The binder covers a patch of loops, strands and helix on its target, a PilZ domain-containing protein from Sphingomonadaceae. The patch mixes hydrophobic side chains with arginines and exposed backbone, and the design that meets it is a minibinder of 81 residues.

Target sequence: MEQVEQQQGTSAERRAGKRHSAVLLLGKICGDKPGVCLVHNISATGLMARFVDIPTVGQSICIEVRGLSPISGTVRWVNGRKAGVQFDSPQPYERIFSHENEDGTIPRAPRFAVTLAADVRVGTHKFTTAMIDVSAGGAKMVAEGKIQPGLAGHIVVRPLGTAISGTVAWVKDGRFGFRFVSPLSMDALAAIVALR

Starting design: MKLKIYKIVVSVKQGNEPPVNYSFKANKKLDKKEIKKQAKKKIKIAKQLLWEQGFADSPNRKYKVYFYDKDGKVVAEEKEV

Modelled complex:
């Protein structure tokens, strides 16, 4: 493609304060039943995303992405599974690219609070417990017994029945982090989040 | 000689899909060695971002890094093989 400059926005868009970056960012749609989207473009004034649950033009929406506080905006157009959102106020969108926050912490992809029963098999341990949050890359689980970092195995989220392979990444305060071998797709993550 | 870099862009291409770009603000003077080091660092960040967003590493994904001056001109390029 010869059009590298188009990926940075046109001169007119830059003069109007619109700057676009082509990205792929997992988005959490805030609300009583959180949703999942995949942000393809973002600027100070808006974003375009692909949605699992397609929004309606005019809908007020709140979206959380790594590096930013939750963003309020309005859906301005819909085309298939894609929609454009205009923000209520300008956003410091460049923070999504930062490796570290100002305080030295690392911004993470959104996590989805859930309350789901999951069967766990890691090392020699086998138990059923609660999954208390999930992201594309892992889950936070209630710990049972003497789980330690490094144990490999899988979890099964009960209604789904499919195994998700991974390793215990950390153990703290009666909980453990399970890091998936392969990250979940948007649709796979949405299927888990839709369960609760 | 050092170049004054205002923006770094990692362009990620997979197959026939349009490139996905990750832009990073910069305000630094960088020499040749520092440009190569920054390119490697930014590619690593782009890979982490993709992984966190549900896209595992793939040998079919190609990475190029563009370094821009204050006028929006590309003044250096690097790539991952």
């Amino acid at each position: 493609m010869e059009q590298v400059e188009q990926q940075q926005g046109t001169s007119a868009e830059r003069r109007a304060g619109k700057r676009h970056s082509a990205v792929l960012l997992l988005g959490k749609i805030c609300g009583d039943k959180p949703g999942v989207c995949l942000v393809h473009n973002i600027s100070a004034t808006g974003l375009m995303a692909r949605f699992v649950d397609i929004p309606t033009v005019g809908q007020s929406i709140c979206i959380e992405v790594r590096g930013l506080s939750p963003i309020s905006g309005t859906v301005r157009w819909v085309n298939g599974r894609k929609a454009g959102v205009q923000f209520d106020s300008p956003q410091p969108y460049e923070r999504i690219f930062s490796h570290e926050n100002e305080d030295g912490t690392i911004p993470r992809a959104p996590r989805f609070a859930v309350t789901l029963a999951a069967d766990v098999r890691v090392g020699t341990h086998k138990f059923t417990t609660a999954m208390i949050d999930v992201s594309a890359g892992g889950a936070k689980m209630v710990a049972e017994g003497k789980i330690q970092p490094g144990l490999a195995g899988h979890i099964v989220v009960r209604p789904l029945g499919t195994a998700i392979s991974g390793t215990v990444a950390w153990v703290k305060d009666g909980r453990f982090g399970f890091r998936f071998v392969s990250p979940l797709s948007m649709d796979a993550l949405a299927a888990i989040v839709a369960l609760r | 000689m050092k170049l004054k870099i205002y923006k770094i862009v990692v362009s990620v291409k997979q197959g026939n899909e349009p490139p996905v770009n990750y832009s990073f603000k910069a305000n630094k003077k960088l020499d040749k060695k520092e440009i190569k080091k920054q390119a490697k660092k930014k590619i690593k960040i782009a890979k982490q971002l993709l992984w966190e967003q549900g896209f595992a590493d793939s040998p079919n994904r190609k990475y190029k890094v563009y370094f821009y001056d204050k006028d929006g001109k590309v003044v250096a390029e690097e790539k991952e093989v």

Every structure and outcome here reflects a computed view of the interface, not a laboratory measurement. At the start, the binder's second strand runs beside target Ala22 to Leu24 and rests against target Phe97. Its first helix and the following loop reach target Leu24, Leu38, Arg66 and Pro183, among others.

What does the first trial, F55V, mean for binding? Predicted binding is reduced. The binder's Phe55 sits in the loop after the helix, against target Leu24 and Leu38, and with valine the binder can no longer be placed reliably. The shorter side chain probably cannot cover these leucines as the ring does. The starting design stays.

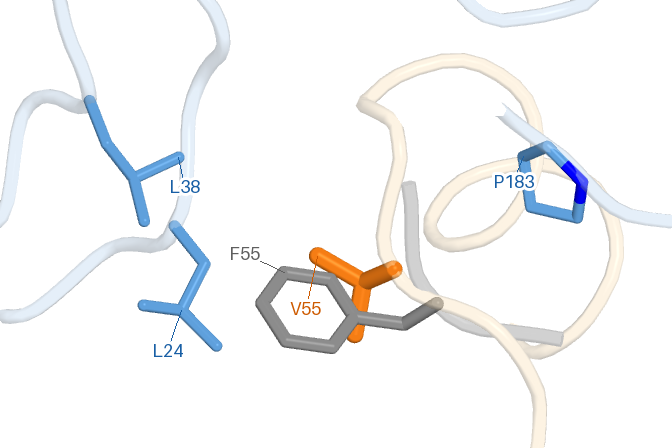
F55V, with the old side chain in gray, the new one in orange, and target Leu24, Leu38 and Pro183 in blue. The close-ups each come from a single predicted structure, whose polar contacts are dashed; the discussion ignores those that don't recur across predictions.

After G54F, how well does the design bind? Less well than before, the prediction suggests. The binder's loop residue Gly54 only grazes target Ala136 and Pro183 to Ser185, and phenylalanine leaves the docking uncertain. A ring may be hard to accommodate in this version of the interface, so glycine is kept.

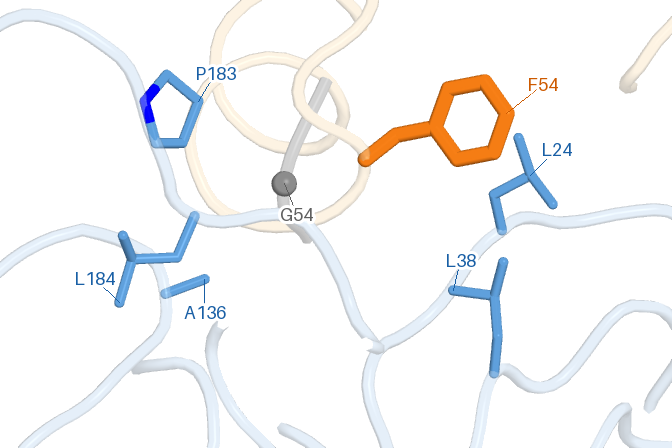
G54F laid onto the earlier design's pose, with target Leu24, Leu38, Ala136, Pro183 and Leu184.

Does L50V reduce affinity for the target? No, computed affinity seems to increase. Leucine and valine at this helix position both touch target Leu24, but the binder shifts. Its Ser23 gains a backbone hydrogen bond with target His99, its Gln48 bonds to target Arg179, and its Pro18 meets target Ala22, while some packing on target Leu24 and Leu26 is lost. The benefit may come from this repositioning. The variant becomes the best design so far.

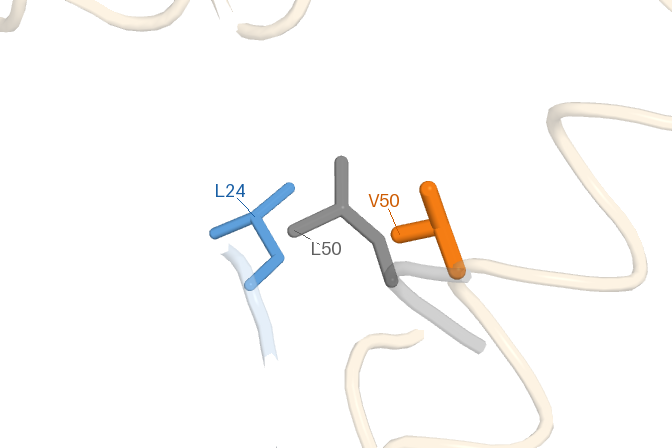
L50V beside target Leu24.

Does binding get worse or better with S23P/L49M/Q53S/G72N? Better, as modelled, and all four replacements are carried forward. In the binder's helix, Met49 lies against target Leu25, Arg66 and Phe97, where leucine made only glancing contact. The binder's Ser53 keeps glutamine's hydrogen bond to the backbone of target Leu26 and also bonds to that of Leu24.

In the binder's strand, Pro23, which has no amide hydrogen, trades backbone bonds with target Phe97 and His99 for packing on Phe97. The binder's loop position 72 makes no lasting contact with either side chain. The pose moves again, restoring strand bonds to target Ala22 and Leu24 and losing the bond to Arg179. No single replacement can be given the credit.

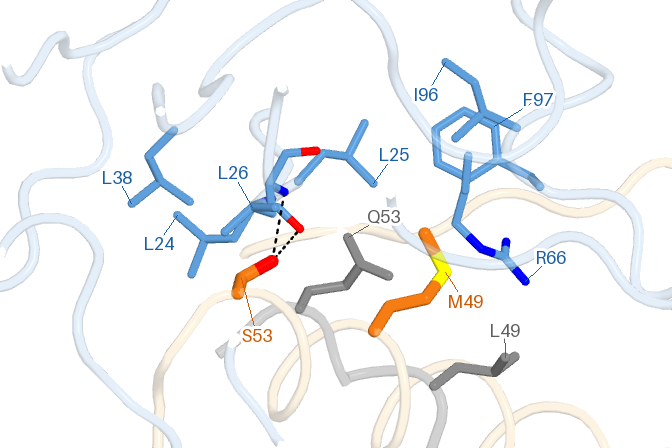
Q53S and L49M among target Leu24, Leu25, Leu26, Arg66 and Phe97.

Is it true that G54F, made on this new background, would outperform the best design so far? No, the two are predicted to tie. Where glycine skims the surface, the ring now reaches a largely hydrophobic group including target Leu26, Val36, Leu38, Met186 and Leu189. These added contacts bring no evident gain, perhaps because fitting the ring carries a cost. Glycine stays, though the same replacement has fared differently in two backgrounds.

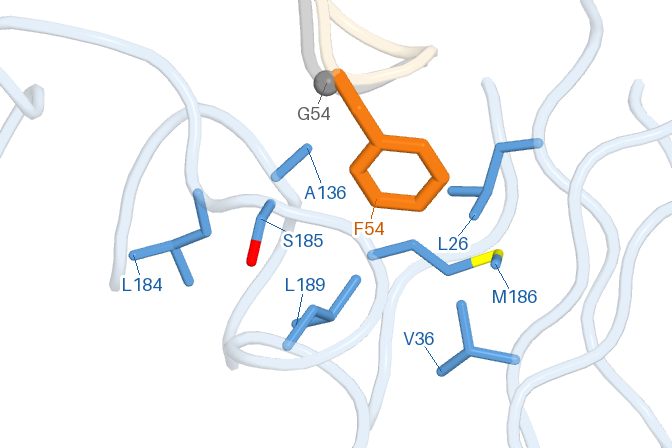
G54F with target Leu26, Val36, Ala136, Ser185, Met186 and Leu189.

How does M49Q alter the interaction? The modelled interaction is diminished. Glutamine only brushes target Arg66 and Ile96, giving up methionine's packing on target Leu25, Arg66 and Phe97. The binder shifts, its Tyr22 and Phe24 leave target Phe97, and its Asn21 loses the backbone bond to target Ala22. Since the two side chains are similar in length, methionine's nonpolar character is probably what matters, and it is retained.

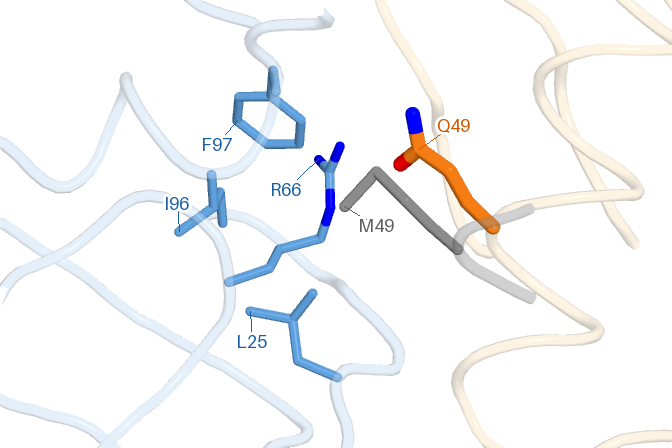
M49Q with target Leu25, Arg66, Ile96 and Phe97.

Does V20L lower the binder's affinity? No, predicted affinity rises. From the binder's second strand, leucine keeps valine's contacts with target Val23 and Leu24 and extends to Ala22, while the binder's Lys42 comes against target His99. The longer side chain plausibly covers more of this hydrophobic stretch. This is now the best design so far.

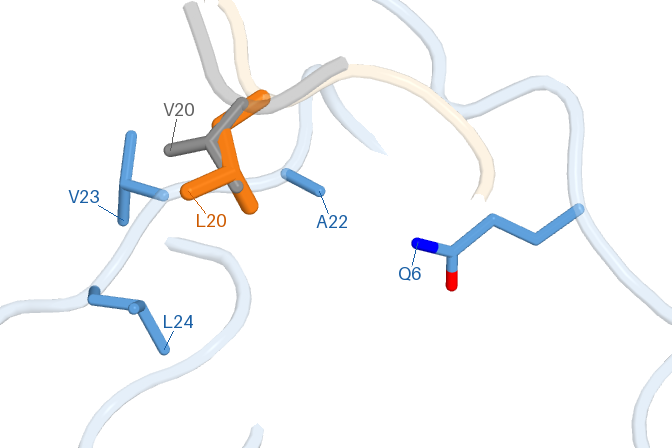
V20L beside target Ala22, Val23 and Leu24.

Is binding worse or better with Y22L/V50F/G54R/F55P? It is expected to be far worse, and the variant is dropped. No dependable arrangement of the complex emerges. The binder loses the Tyr22 ring that lay on target Val23 and Phe97 and bonded to the Leu24 backbone, as well as its Phe55 ring on target Leu24 and Leu38. It also gains bulk at two positions that had little contact. The result agrees with F55V, but any of these replacements could contribute.

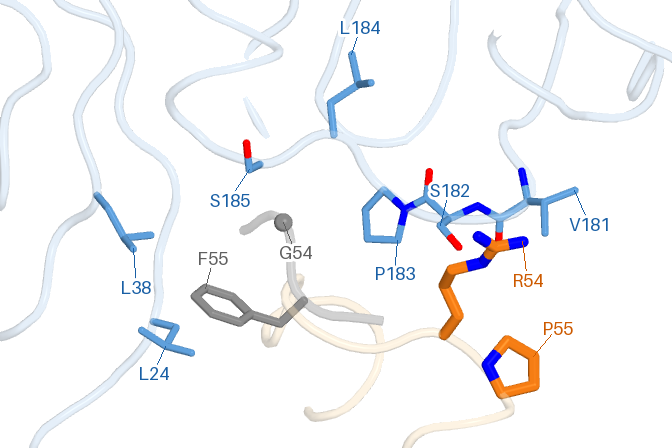
G54R and F55P superimposed on the earlier design's pose, with target Leu24, Leu38 and Val181 to Ser185.

Would N16S/P23R/W51K/S53Y outperform the best design so far? No, it is predicted to fall far short, and nothing is kept. Beforehand, the binder's Pro23 rests on target Phe97, its Trp51 on target Gly137 and Pro183, and its Ser53 bonds to the target backbone from Leu24 to Leu26; its Asn16 has no stable partner. Afterward, the binder's position is unresolved. New positive charges near an arginine-bearing surface and a ring in place of serine are both plausible causes.

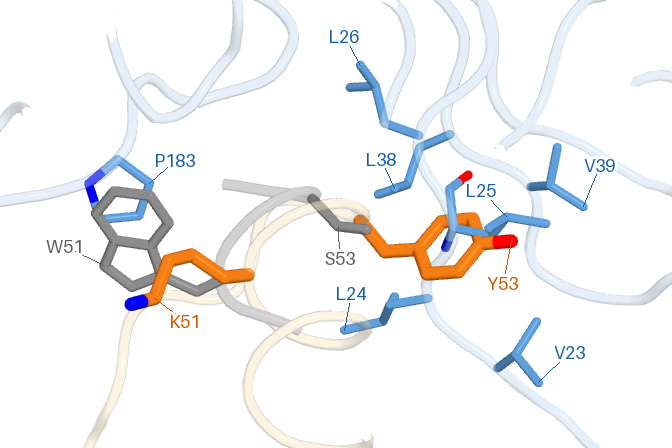
S53Y and W51K laid onto the earlier design's pose, with target Val23 to Leu26, Leu38 and Pro183.

What does V50L do to the interaction? The computed interaction is enhanced, giving a new best design so far. The binder's Val50 has by now lost steady contact with the target, and leucine reaches target Leu24 again. As the pose adjusts, the binder's Glu52 forms a salt bridge with target Arg66. Its Ser53 moves its packing from target Leu24 to Leu25 and Leu26, and gives up the bond to the Leu25 backbone. Reversing an earlier gain helps here, which suggests that the preferred size depends on the surrounding replacements.

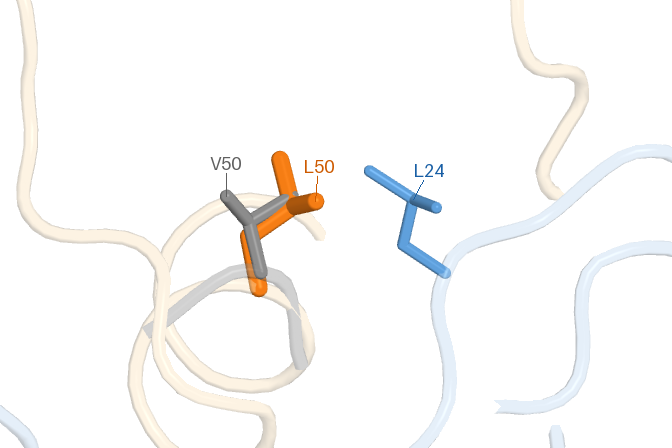
V50L beside target Leu24.

What is the consequence of W51F? Predicted binding is essentially unaltered. From the binder's helix, phenylalanine meets target Gly137, Arg179 and Pro183 just as tryptophan does, although the binder moves and the salt bridge to target Arg66 is lost. A smaller aromatic face appears sufficient, but with no gain, tryptophan stays.

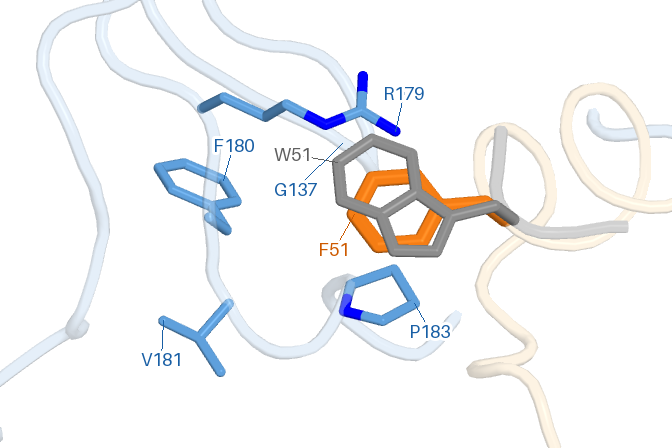
W51F with target Gly137, Arg179 and Pro183.

After L20D, how well does the binder hold its target? Probably less well, by the prediction. Aspartate still touches target Ala22, Val23 and Leu24, but the pose changes and the binder's Glu52 parts from target Arg66. A carboxylate against nonpolar side chains likely sheds water without compensation, so the same neighbors need not mean an equally good fit. Leucine is kept.

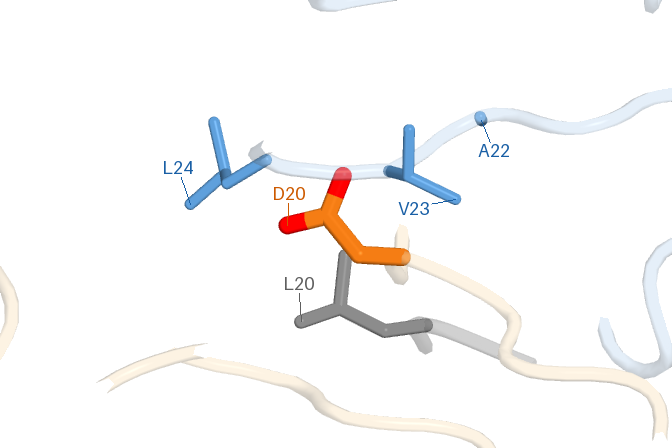
L20D beside target Ala22, Val23 and Leu24.

Does Y22L/W51L/S53M/G54I reduce affinity? Yes, modelled affinity drops sharply, and the variant is set aside. It finds no convincing seat on the target. The binder gives up the rings that faced target Phe97 and Pro183, loses the serine hydroxyl that bonded to the backbone of target Leu24 and Leu26, and takes a branched residue in place of its loop glycine. This trial cannot separate those effects.

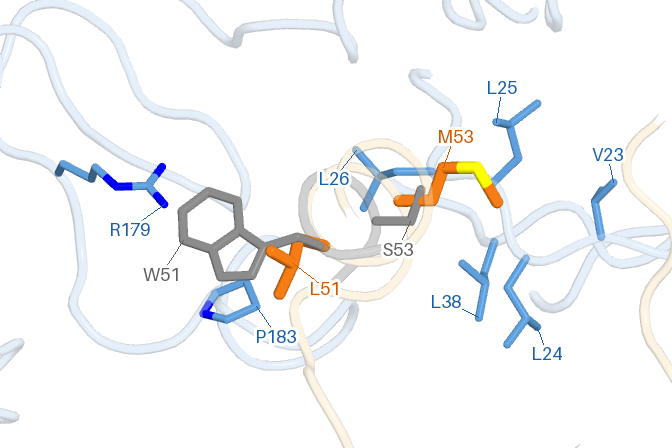
S53M and W51L superimposed on the earlier design's pose, with target Leu24 to Leu26, Arg179 and Pro183.

Does K41N make binding worse or better? Most likely neither, as computed. The binder's Lys41, on the helix, only grazes target His99, and asparagine makes no persistent contact. The position seems too peripheral for this change to matter, and lysine remains.

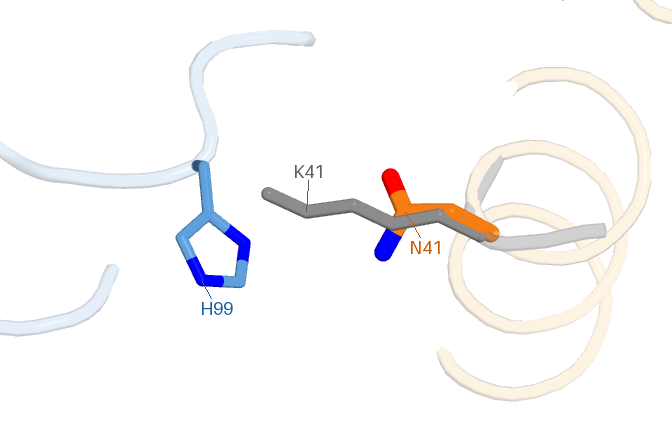
K41N near target His99.

Would S53W beat the best design so far? No, it is expected to do far worse. The binder's Ser53 fits against target Leu25 and Leu26 while bonding to the backbone of target Leu24 and Leu26. With tryptophan, no trustworthy pose is found. This lone replacement shows that the position is sensitive, probably because a bulky ring can neither fit nor reproduce those bonds. Serine stays.

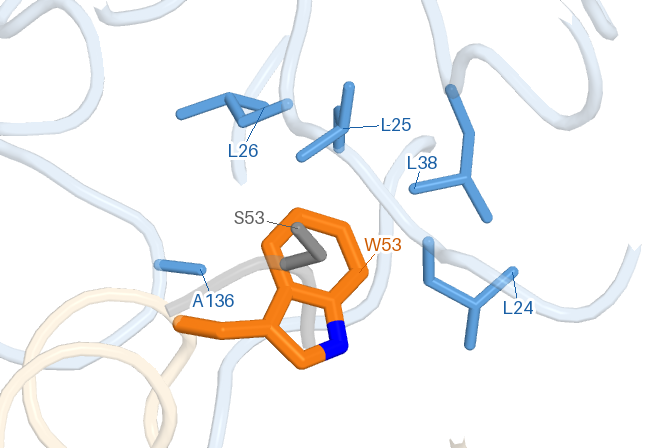
S53W with target Leu24, Leu25, Leu26, Leu38 and Ala136.

How does L20W/W51L/E52Q/S53M change the interaction? The predicted interaction is greatly diminished, and none of the replacements is adopted. With the complex left uncertain, only the old contacts offer clues. The binder's Glu52 loses the charge that paired with target Arg66, its Ser53 loses the hydroxyl, its Trp51 loses the ring on target Pro183, and its Leu20 becomes much bulkier beside target Ala22 to Leu24. W51L and S53M also appear together in an earlier poor variant, but neither is tested alone.

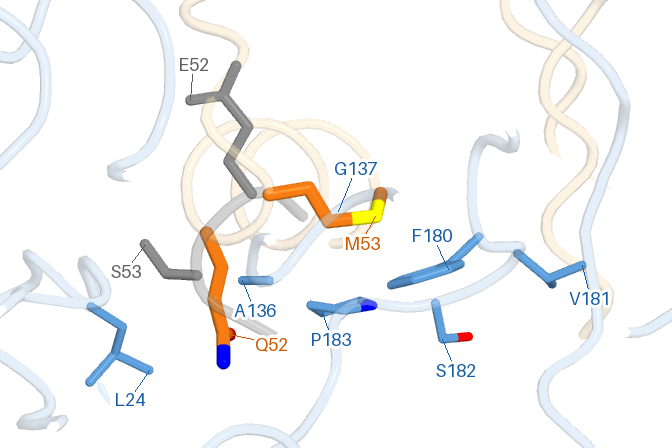
E52Q and S53M with target Leu24, Ala136, Gly137 and Phe180 to Pro183.

What follows for binding from L20V/K25V/I45V/E52A? Modelled binding is reduced, so the best design so far stands. The binder's Glu52 had paired with target Arg66, lain against Arg108 and Ala109, and bonded to the Ala109 backbone, whereas alanine hardly reaches the target. The binder's Val20 loses target Ala22, its Val45 only skims target His99, and its Tyr22 leaves target Val23. Its Val25 adds just a faint touch on target Glu94. Shorter side chains seem to thin the interface, though the blame cannot be apportioned.

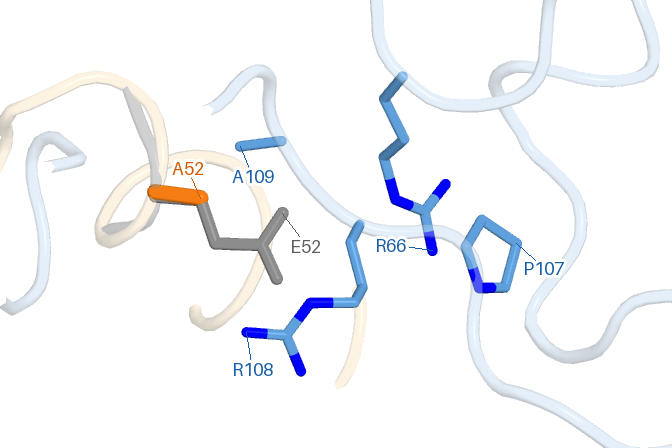
E52A with target Arg66, Pro107, Arg108 and Ala109.

The best design overall is the one produced by V50L. It differs from the start by V20L/S23P/L49M/Q53S/G72N, with position 50 back at leucine. It is predicted to bind far better than the starting design, and its interface is modelled with confidence.

Final design: MKLKIYKIVVSVKQGNEPPLNYPFKANKKLDKKEIKKQAKKKIKIAKQMLWESGFADSPNRKYKVYFYDKDNKVVAEEKEV

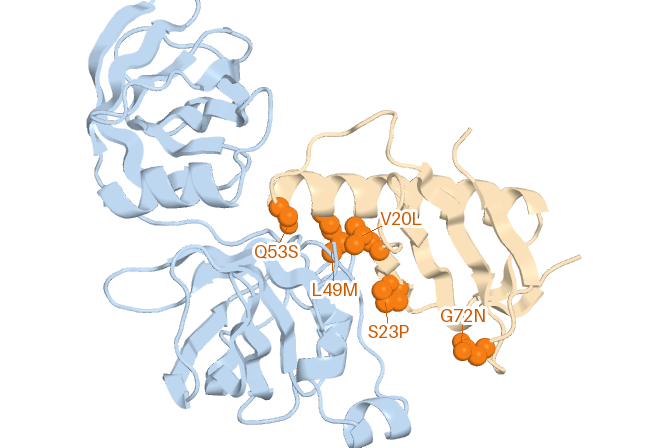
The whole final complex, with the target in pale blue, the binder in pale orange, and side chains that differ from the start as orange spheres.

The predictions favor a binder that lays a strand along target Ala22 to Leu24, with a backbone bond from binder Asn21 to target Ala22. On that strand, position 20 does better with leucine than with valine or aspartate, and the binder's Tyr22, Pro23 and Phe24 gather around target Phe97.

In the binder's helix, they favor methionine over glutamine at 49, facing target Arg66 and Phe97, and leucine at 50 in the final setting, although valine does better in the starting one. Either tryptophan or phenylalanine serves at 51, against target Gly137, Arg179 and Pro183. Glutamate at 52 suits target Arg66 and Arg108, though it is only ever replaced alongside other residues. Serine at 53 supplies a small hydrogen-bonding group for the target backbone, and phenylalanine at 55, in the following loop, covers target Leu24 and Leu38.

The changes to avoid, by these predictions, are negative charge at binder position 20, a polar amide at 49, a large ring at 53 and shrinking 55 to valine. Glycine is enough at 54, where phenylalanine at best ties despite touching more of the target.